Mutations in a minibinder against a bacterial HEPN AbiU2-like protein

The target is a HEPN AbiU2-like domain-containing protein from bacteria. Its binding site consists largely of strands, with adjoining loops and a little helix.

Target sequence: MNVNESKSLLHWNYFLALESDVERLARFVEFAGNNFDTYSIEIAHLFLAAASEVDVVTKQLCLLVDTAANPKNIEQYRAVLRRCLPEIENSLITIPRYGLDFRPWGSWENGETPDWWSAHNKVKHQRGEHFALANLKNVLNAMAGLFVVVLYYYRHVIDDRRIEPPPNLFTPPADLAMVCPTLGGPMALYFTEDER

Starting binder, 86 residues: MTDEQVIAIMKYFNKRFLSMGYQFYVPVEVSDGVKFFTFEDALDAVENGTEDEETLAAIRKALRKNVKVLLLEFSEEQLLEFGKLA

Predicted structure:
Amino acid sequence: MNVNESKSLLHWNYFLALESDVERLARFVEFAGNNFDTYSIEIAHLFLAAASEVDVVTKQLCLLVDTAANPKNIEQYRAVLRRCLPEIENSLITIPRYGLDFRPWGSWENGETPDWWSAHNKVKHQRGEHFALANLKNVLNAMAGLFVVVLYYYRHVIDDRRIEPPPNLFTPPADLAMVCPTLGGPMALYFTEDER
Amino acid sequence: MTDEQVIAIMKYFNKRFLSMGYQFYVPVEVSDGVKFFTFEDALDAVENGTEDEETLAAIRKALRKNVKVLLLEFSEEQLLEFGKLA
Repeated sequence: MNVNESKSLLHWNYFLALESDVERLARFVEFAGNNFDTYSIEIAHLFLAAASEVDVVTKQLCLLVDTAANPKNIEQYRAVLRRCLPEIENSLITIPRYGLDFRPWGSWENGETPDWWSAHNKVKHQRGEHFALANLKNVLNAMAGLFVVVLYYYRHVIDDRRIEPPPNLFTPPADLAMVCPTLGGPMALYFTEDER
Repeated sequence: MTDEQVIAIMKYFNKRFLSMGYQFYVPVEVSDGVKFFTFEDALDAVENGTEDEETLAAIRKALRKNVKVLLLEFSEEQLLEFGKLA
């Protein structure tokens, strides 16, 4: 990582761009459990983009928390993060507008790869056979998974514990971050750590 | 900071959020799952006791966490003054 990467909002801005694209899906498919199996080319594009970014950011997070690590796959990411950030697997991400909640990394508690990660691999390698796995449930979980790792990444690299702008759709775990106004008036996301 | 002061501060900021066009929610984890409140509904519940004690405790904890985040931008003195305006 070069000197300018720690001050860059690259992963934050990329997440916000994907979030905006995912939010537009609600014009066509309501974000509700009855629609979770809905799949489409647009959902597949967003799902694969989100999963690809998960891989990028998760590897970078592993390197931040363990500079000696060189993880190459999701199982090795889990091994590093269980040792260095054990709380990550229990992260709760919500979409309150639609009353939805996700624990995108929760299967790690049982040593299992997340279903949405396995699904993206199948879609990526055999889309014709597994197109139906590129569905609303999986894209929303992949986005929630991305948000978790982006939040932990920036908690480690941001100097002043705030980042702008906040997301419009996804809400962070309250133990990790909250959205509130700045002195200047615009909303920001603040990382919460201390109870002292 | 008393529970009454926390409520007053959050009432001020709820008005501010609404005037800026923002509707924010207070998701809380309880034994039955996740419950979703607007800030207005959360404040009403705490003031009027309209939820069970587990839910009220979770809401109070969430409101105090909001105040702790506000202290990153505002001093305690400023927040207490804002609460007097609520």

The binder's strands meet the target between L92 and R103, while its first and third helices lie against a second patch that includes M178, P181 and Y190. All structures and outcomes here come from computation, not from experiment. Each trial mutates the incumbent, the best binder design so far.

Trial 1. The mutation is K to R at position 65, in the third helix, where lysine rests against target M178. The variant is predicted to outperform the incumbent and replaces it. Arginine keeps that contact and also reaches target A174 and D175, so its broad guanidinium group probably helps by covering more surface.

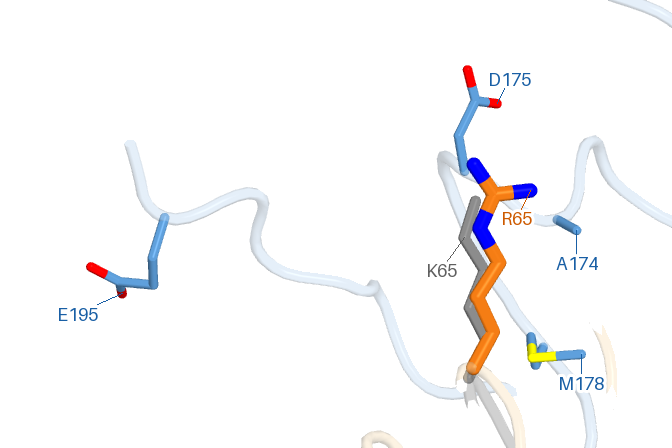
K to R at position 65 near target A174, D175 and M178, with the old side chain gray, the new one orange and target residues blue. Throughout, dashed lines are the polar contacts of just the one model drawn; only those that persist from model to model count as bonds in the text.

Trial 2. F to Y at position 24 is paired with F to I at position 36. The first phenylalanine, in a loop, touches target V179 and M187; the second, in the second strand, touches target T94, P96, G99 and L100. Predicted binding strength grows, and both mutations are kept. Tyrosine hydrogen bonds to the V179 backbone, while isoleucine retains the old contacts except L100. The new bond may help, as may isoleucine's preference for strands, but their effects cannot be separated.

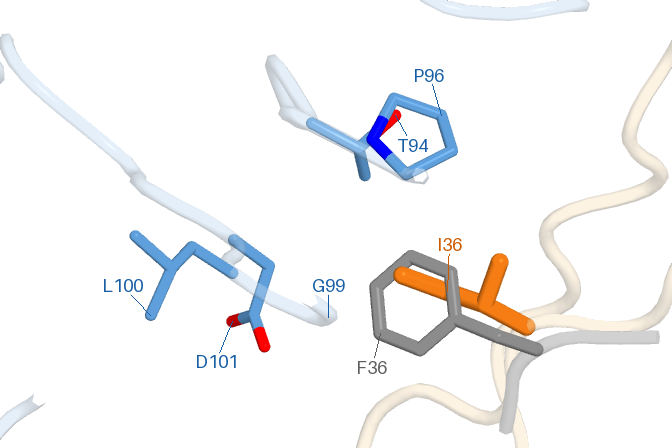
F to I at position 36 near target T94, P96, G99 and L100.

Trial 3. The first helix receives F to Y at position 17 and S to E at position 19. Phenylalanine lies against target P181 and M187, whereas serine makes no lasting target contact. One would expect this variant to bind about as tightly as the incumbent, which stays. Tyrosine preserves the ring's contacts and glutamate does not engage the target, apparently leaving the interface much as it was.

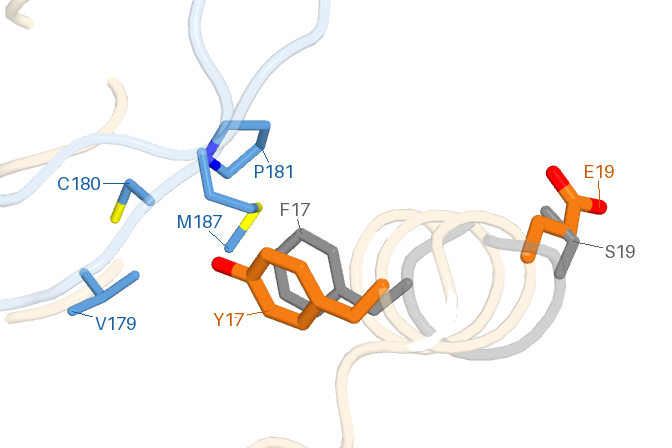
F to Y at position 17 and S to E at position 19, with target P181 and M187.

Trial 4. The mutation is E to R at position 73, in the third helix. Glutamate forms a salt bridge with target R162, touches T182, and hydrogen bonds to Y190 and the L183 backbone. The variant is predicted to underperform the incumbent and is dropped. Arginine bonds instead to the backbone of target P181 and T182, and contacts shift elsewhere, with binder Y24 losing its hydrogen bond. A long, positive side chain near R162 may disturb how the binder sits.

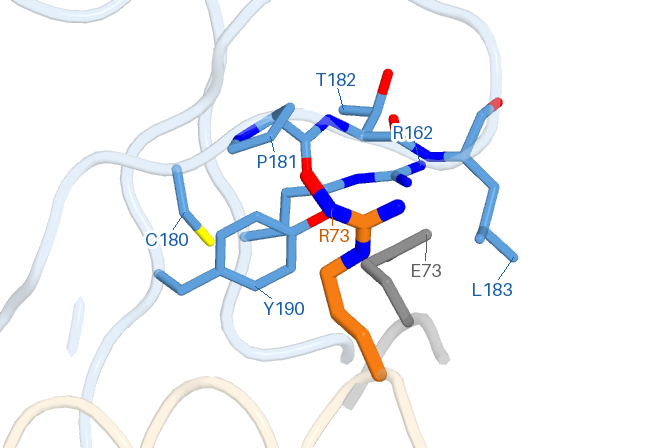
E to R at position 73 near target R162, P181, T182, L183 and Y190.

Trial 5. The first strand receives Y to I at position 25 and E to I at position 29. Tyrosine lies against target P96, and glutamate forms a salt bridge with target R103. Predicted binding strength shrinks sharply, so the incumbent stands. The variant cannot be placed reliably on the target. Isoleucine offers neither a ring for the proline nor a charge for the arginine, and either loss could contribute.

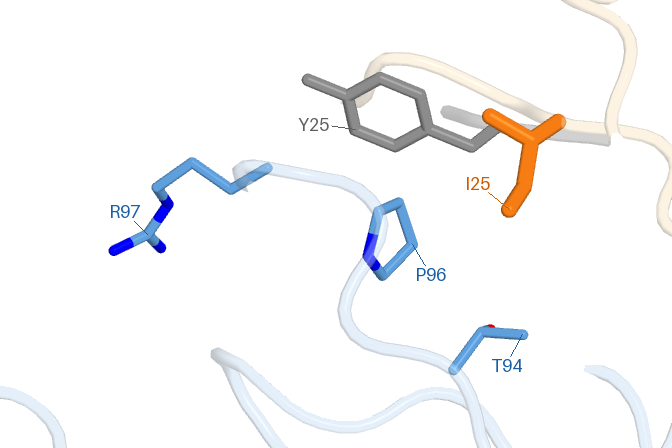
Y to I at position 25, with target T94, P96 and R97.

Trial 6. The mutation is V to A at position 34, in the second strand, where valine touches target L92 and D101. One would expect much weaker binding than with the incumbent, and valine stays. Alanine touches the same residues, so the contacts alone do not explain the result. It may fill the space less completely or support the strand less well.

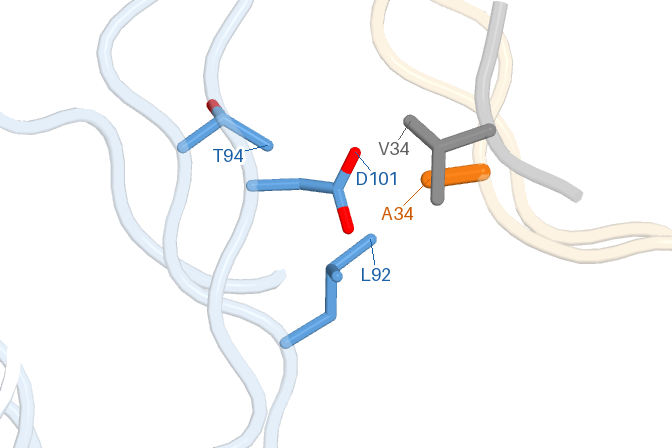
V to A at position 34 near target L92, T94 and D101.

Trial 7. F to N at position 17 replaces the ring lying against target P181 and M187. The variant is predicted to roughly match the incumbent and is not adopted. Asparagine keeps only the M187 contact, while binder M20 picks up target G185. An aromatic ring seems dispensable here, although the added contact may compensate.

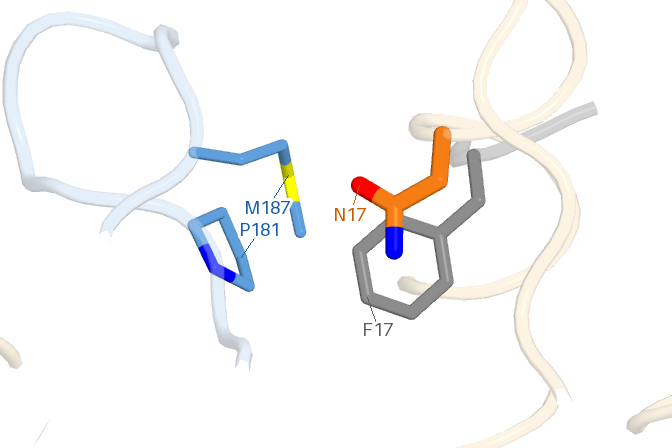
F to N at position 17 near target P181 and M187.

Trial 8. V to L at position 34 lengthens the side chain that meets target L92 and D101. Computed binding strength falls steeply, and the incumbent remains. Leucine touches only D101; binder I36 also loses target T94, and binder Y24 loses its hydrogen bond. Together with the alanine result, this suggests a need for valine's size and its branching next to the backbone, beyond simple hydrophobicity.

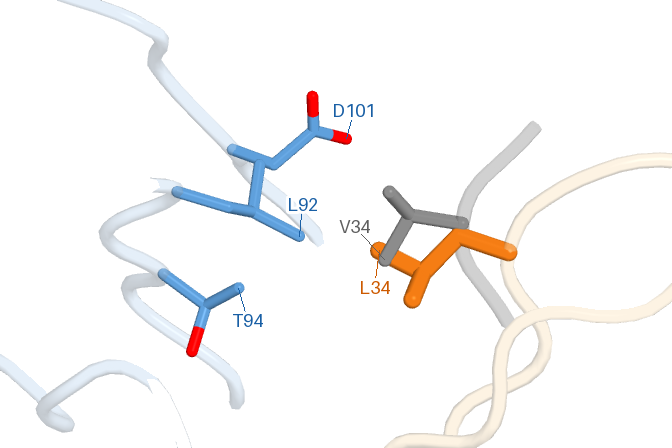
V to L at position 34 near target L92, T94 and D101.

Trial 9. The mutation is A to Y at position 62, in the third helix, where alanine only grazes target M178. One would expect this variant to bind far more tightly, and it becomes the incumbent. Tyrosine rests against both A174 and M178 of the target. Its large ring probably buries nonpolar surface that a methyl group cannot reach.

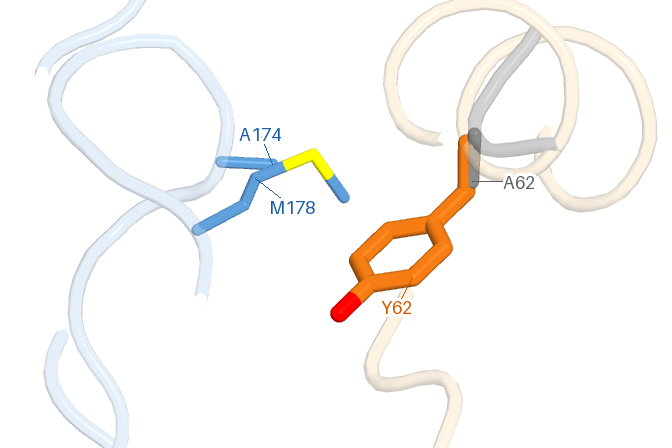
A to Y at position 62 near target A174 and M178.

Trial 10. Y to E at position 22 accompanies V to T at position 34. The loop tyrosine touches target M187, and valine touches target L92 and D101. The pair is predicted to perform about as well as the incumbent, which is retained. Glutamate makes no persistent target contact, while threonine touches D101 and hydrogen bonds to it. Threonine's valine-like shape may explain the tolerance, though the two mutations could also offset each other.

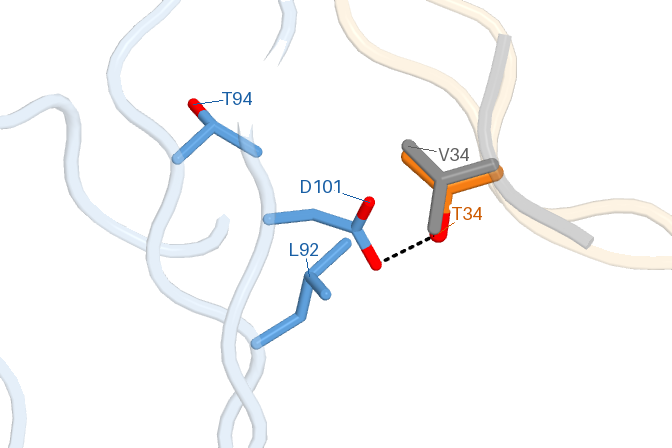
V to T at position 34 near target L92, T94 and D101.

Trial 11. F to L at position 39 is paired with R to M at position 65. Phenylalanine, in the second helix, has no regular target partner; arginine touches target A174, D175 and M178 and, in this incumbent, forms a salt bridge with E195. Predicted binding strength grows, and both mutations carry forward. Leucine also stays off the target, while methionine meets target M178 and T192. Nonpolar packing may outweigh the lost salt bridge, but an effect of leucine on the binder's own fold is also possible.

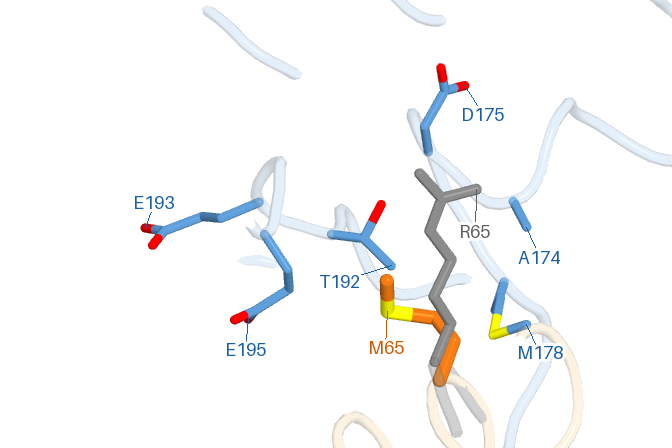
R to M at position 65 near target A174, D175, M178, T192 and E195.

Trial 12. E to W at position 73 replaces the glutamate that bonds to target R162, Y190 and the L183 backbone. One would expect far weaker binding than with the incumbent, and the mutation is discarded. Tryptophan touches R162 and still hydrogen bonds to Y190, but lacks the salt bridge and backbone bond. Binder Y24 loses its hydrogen bond and binder Y62 loses target M178, suggesting that the bulky ring shifts the wider interface.

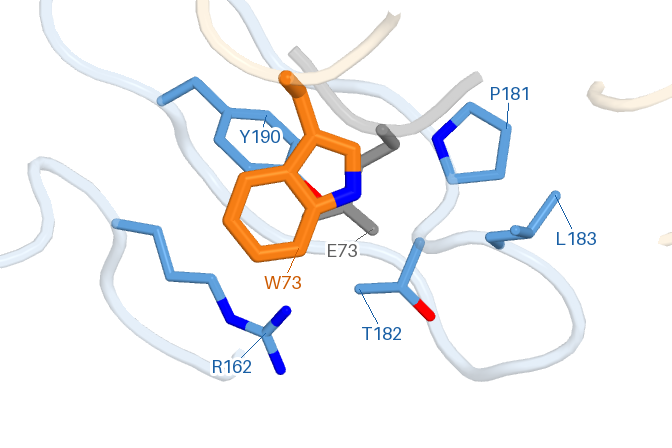
E to W at position 73 near target R162, T182, L183 and Y190.

Trial 13. The mutation is L to D at position 72, in the third helix, where leucine lies against target R161 and Y190. The variant is predicted to underperform the incumbent by a wide margin and is set aside. No dependable bound arrangement emerges. Although aspartate could in principle pair with arginine, it is probably too short and polar to replace leucine's packing.

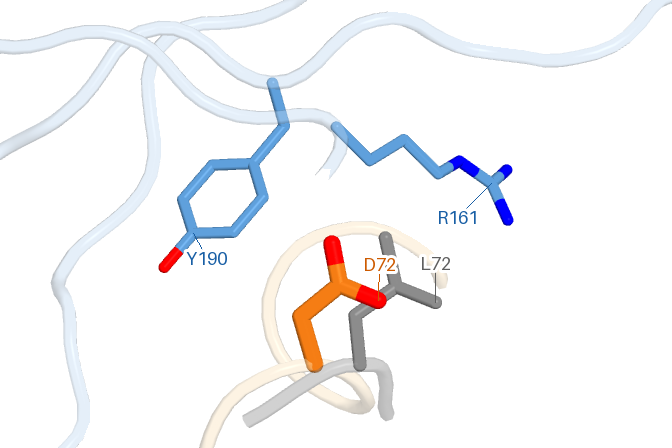
L to D at position 72, with the variant overlaid on the earlier design's pose near target R161 and Y190.

Trial 14. F to Y at position 17 is combined with S to K at position 19. Phenylalanine touches target P181 and M187, and serine has no consistent target contact. Predicted binding strength persists at about the same level, leaving the incumbent in place. Tyrosine keeps both contacts, lysine finds no target partner, and binder M65 exchanges target T192 for A174 and D175. Position 19 appears to tolerate either charge.

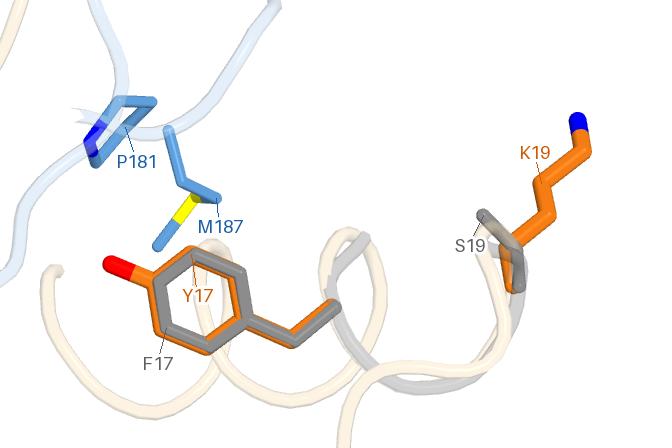
F to Y at position 17 and S to K at position 19, with target P181 and M187.

Trial 15. Y to D at position 62 accompanies F to Q at position 74. Tyrosine covers target A174 and M178, and the loop phenylalanine touches target L183. One would expect this variant to bind much more weakly than the incumbent, so neither mutation is kept. Its placement on the target is uncertain. Both mutations put polar groups where rings met nonpolar surface, and either or both may be responsible.

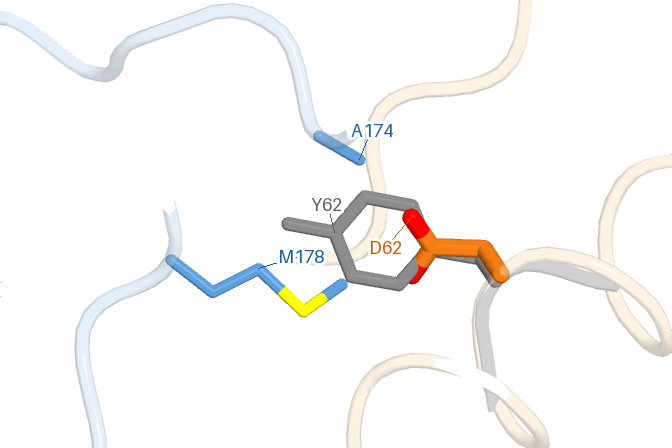
Y to D at position 62, with the variant overlaid on the earlier design's pose near target A174 and M178.

Trial 16. E to N at position 73 shortens and neutralizes the side chain that bonds to target R162, Y190 and the L183 backbone. The variant is predicted to roughly match the incumbent, which keeps its place. Asparagine retains the Y190 hydrogen bond, touches L183 and bonds to the backbone of target P181. The salt bridge thus seems replaceable when a compact polar residue fits and supplies hydrogen bonds.

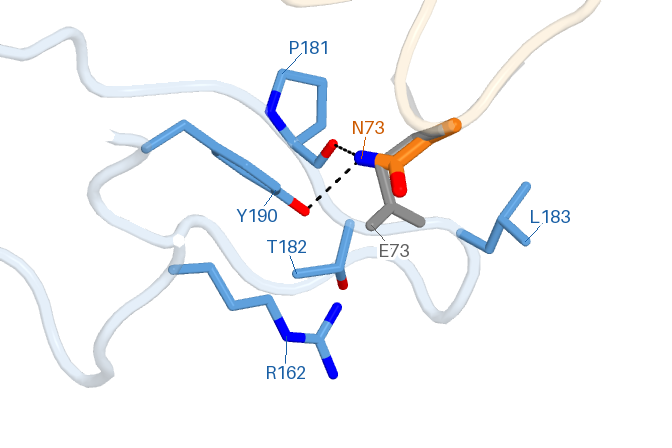
E to N at position 73 near target R162, P181, L183 and Y190.

Trial 17. Y to A at position 25 is paired with V to W at position 34. Tyrosine touches target P96, and valine touches target L92 and D101. Modelled binding strength shrinks greatly, and the incumbent stays. Alanine still meets P96, but tryptophan touches only L92, binder E29 loses its salt bridge to target R103, and binder I36 loses P96. Crowding by tryptophan and removal of the tyrosine ring are both plausible causes.

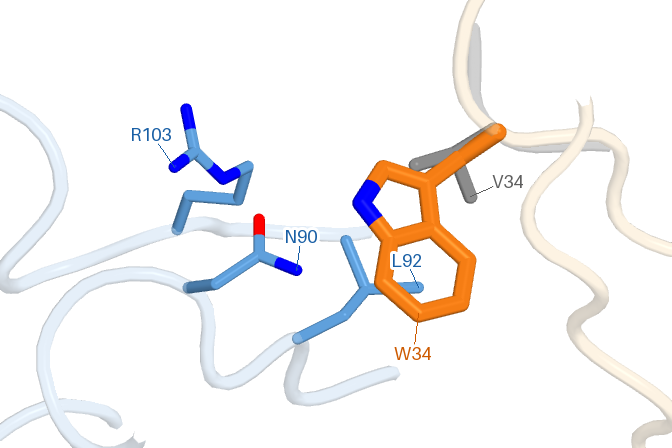
V to W at position 34, with the old binder overlaid on the new pose near target N90, L92 and R103.

The best design overall is that of trial 11, predicted to bind far better than the start. It carries F to Y at position 24, F to I at position 36, F to L at position 39, A to Y at position 62 and K to M at position 65.

Final binder: MTDEQVIAIMKYFNKRFLSMGYQYYVPVEVSDGVKIFTLEDALDAVENGTEDEETLAAIRKYLRMNVKVLLLEFSEEQLLEFGKLA

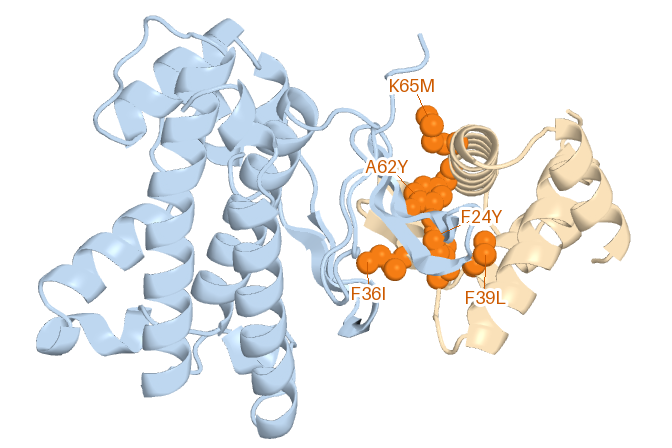
The final complex, with the target pale blue, the binder pale orange and side chains that differ from the start as orange spheres.

The predictions favor a third helix that covers the target's nonpolar surface: tyrosine at position 62 against A174 and M178, and leucine at 72 against R161 and Y190. Methionine at 65, tested only alongside leucine at 39, adjoins this packing. Position 73 suits a hydrogen-bonding residue of modest size, glutamate or asparagine, that reaches target Y190 and the nearby backbone.

Along the binder's strands, the predictions favor a small, beta-branched residue at 34, valine or possibly threonine. Paired mutations support tyrosine at 24, bonded to the backbone of target V179, together with isoleucine at 36. They also argue for keeping tyrosine at 25 against target P96, glutamate at 29 opposite target R103 and phenylalanine at 74 beside target L183. Binder positions 17 and 19 appear permissive. The predicted choices to avoid are a smaller or larger residue at 34, arginine or tryptophan at 73, and aspartate at 72 and probably at 62.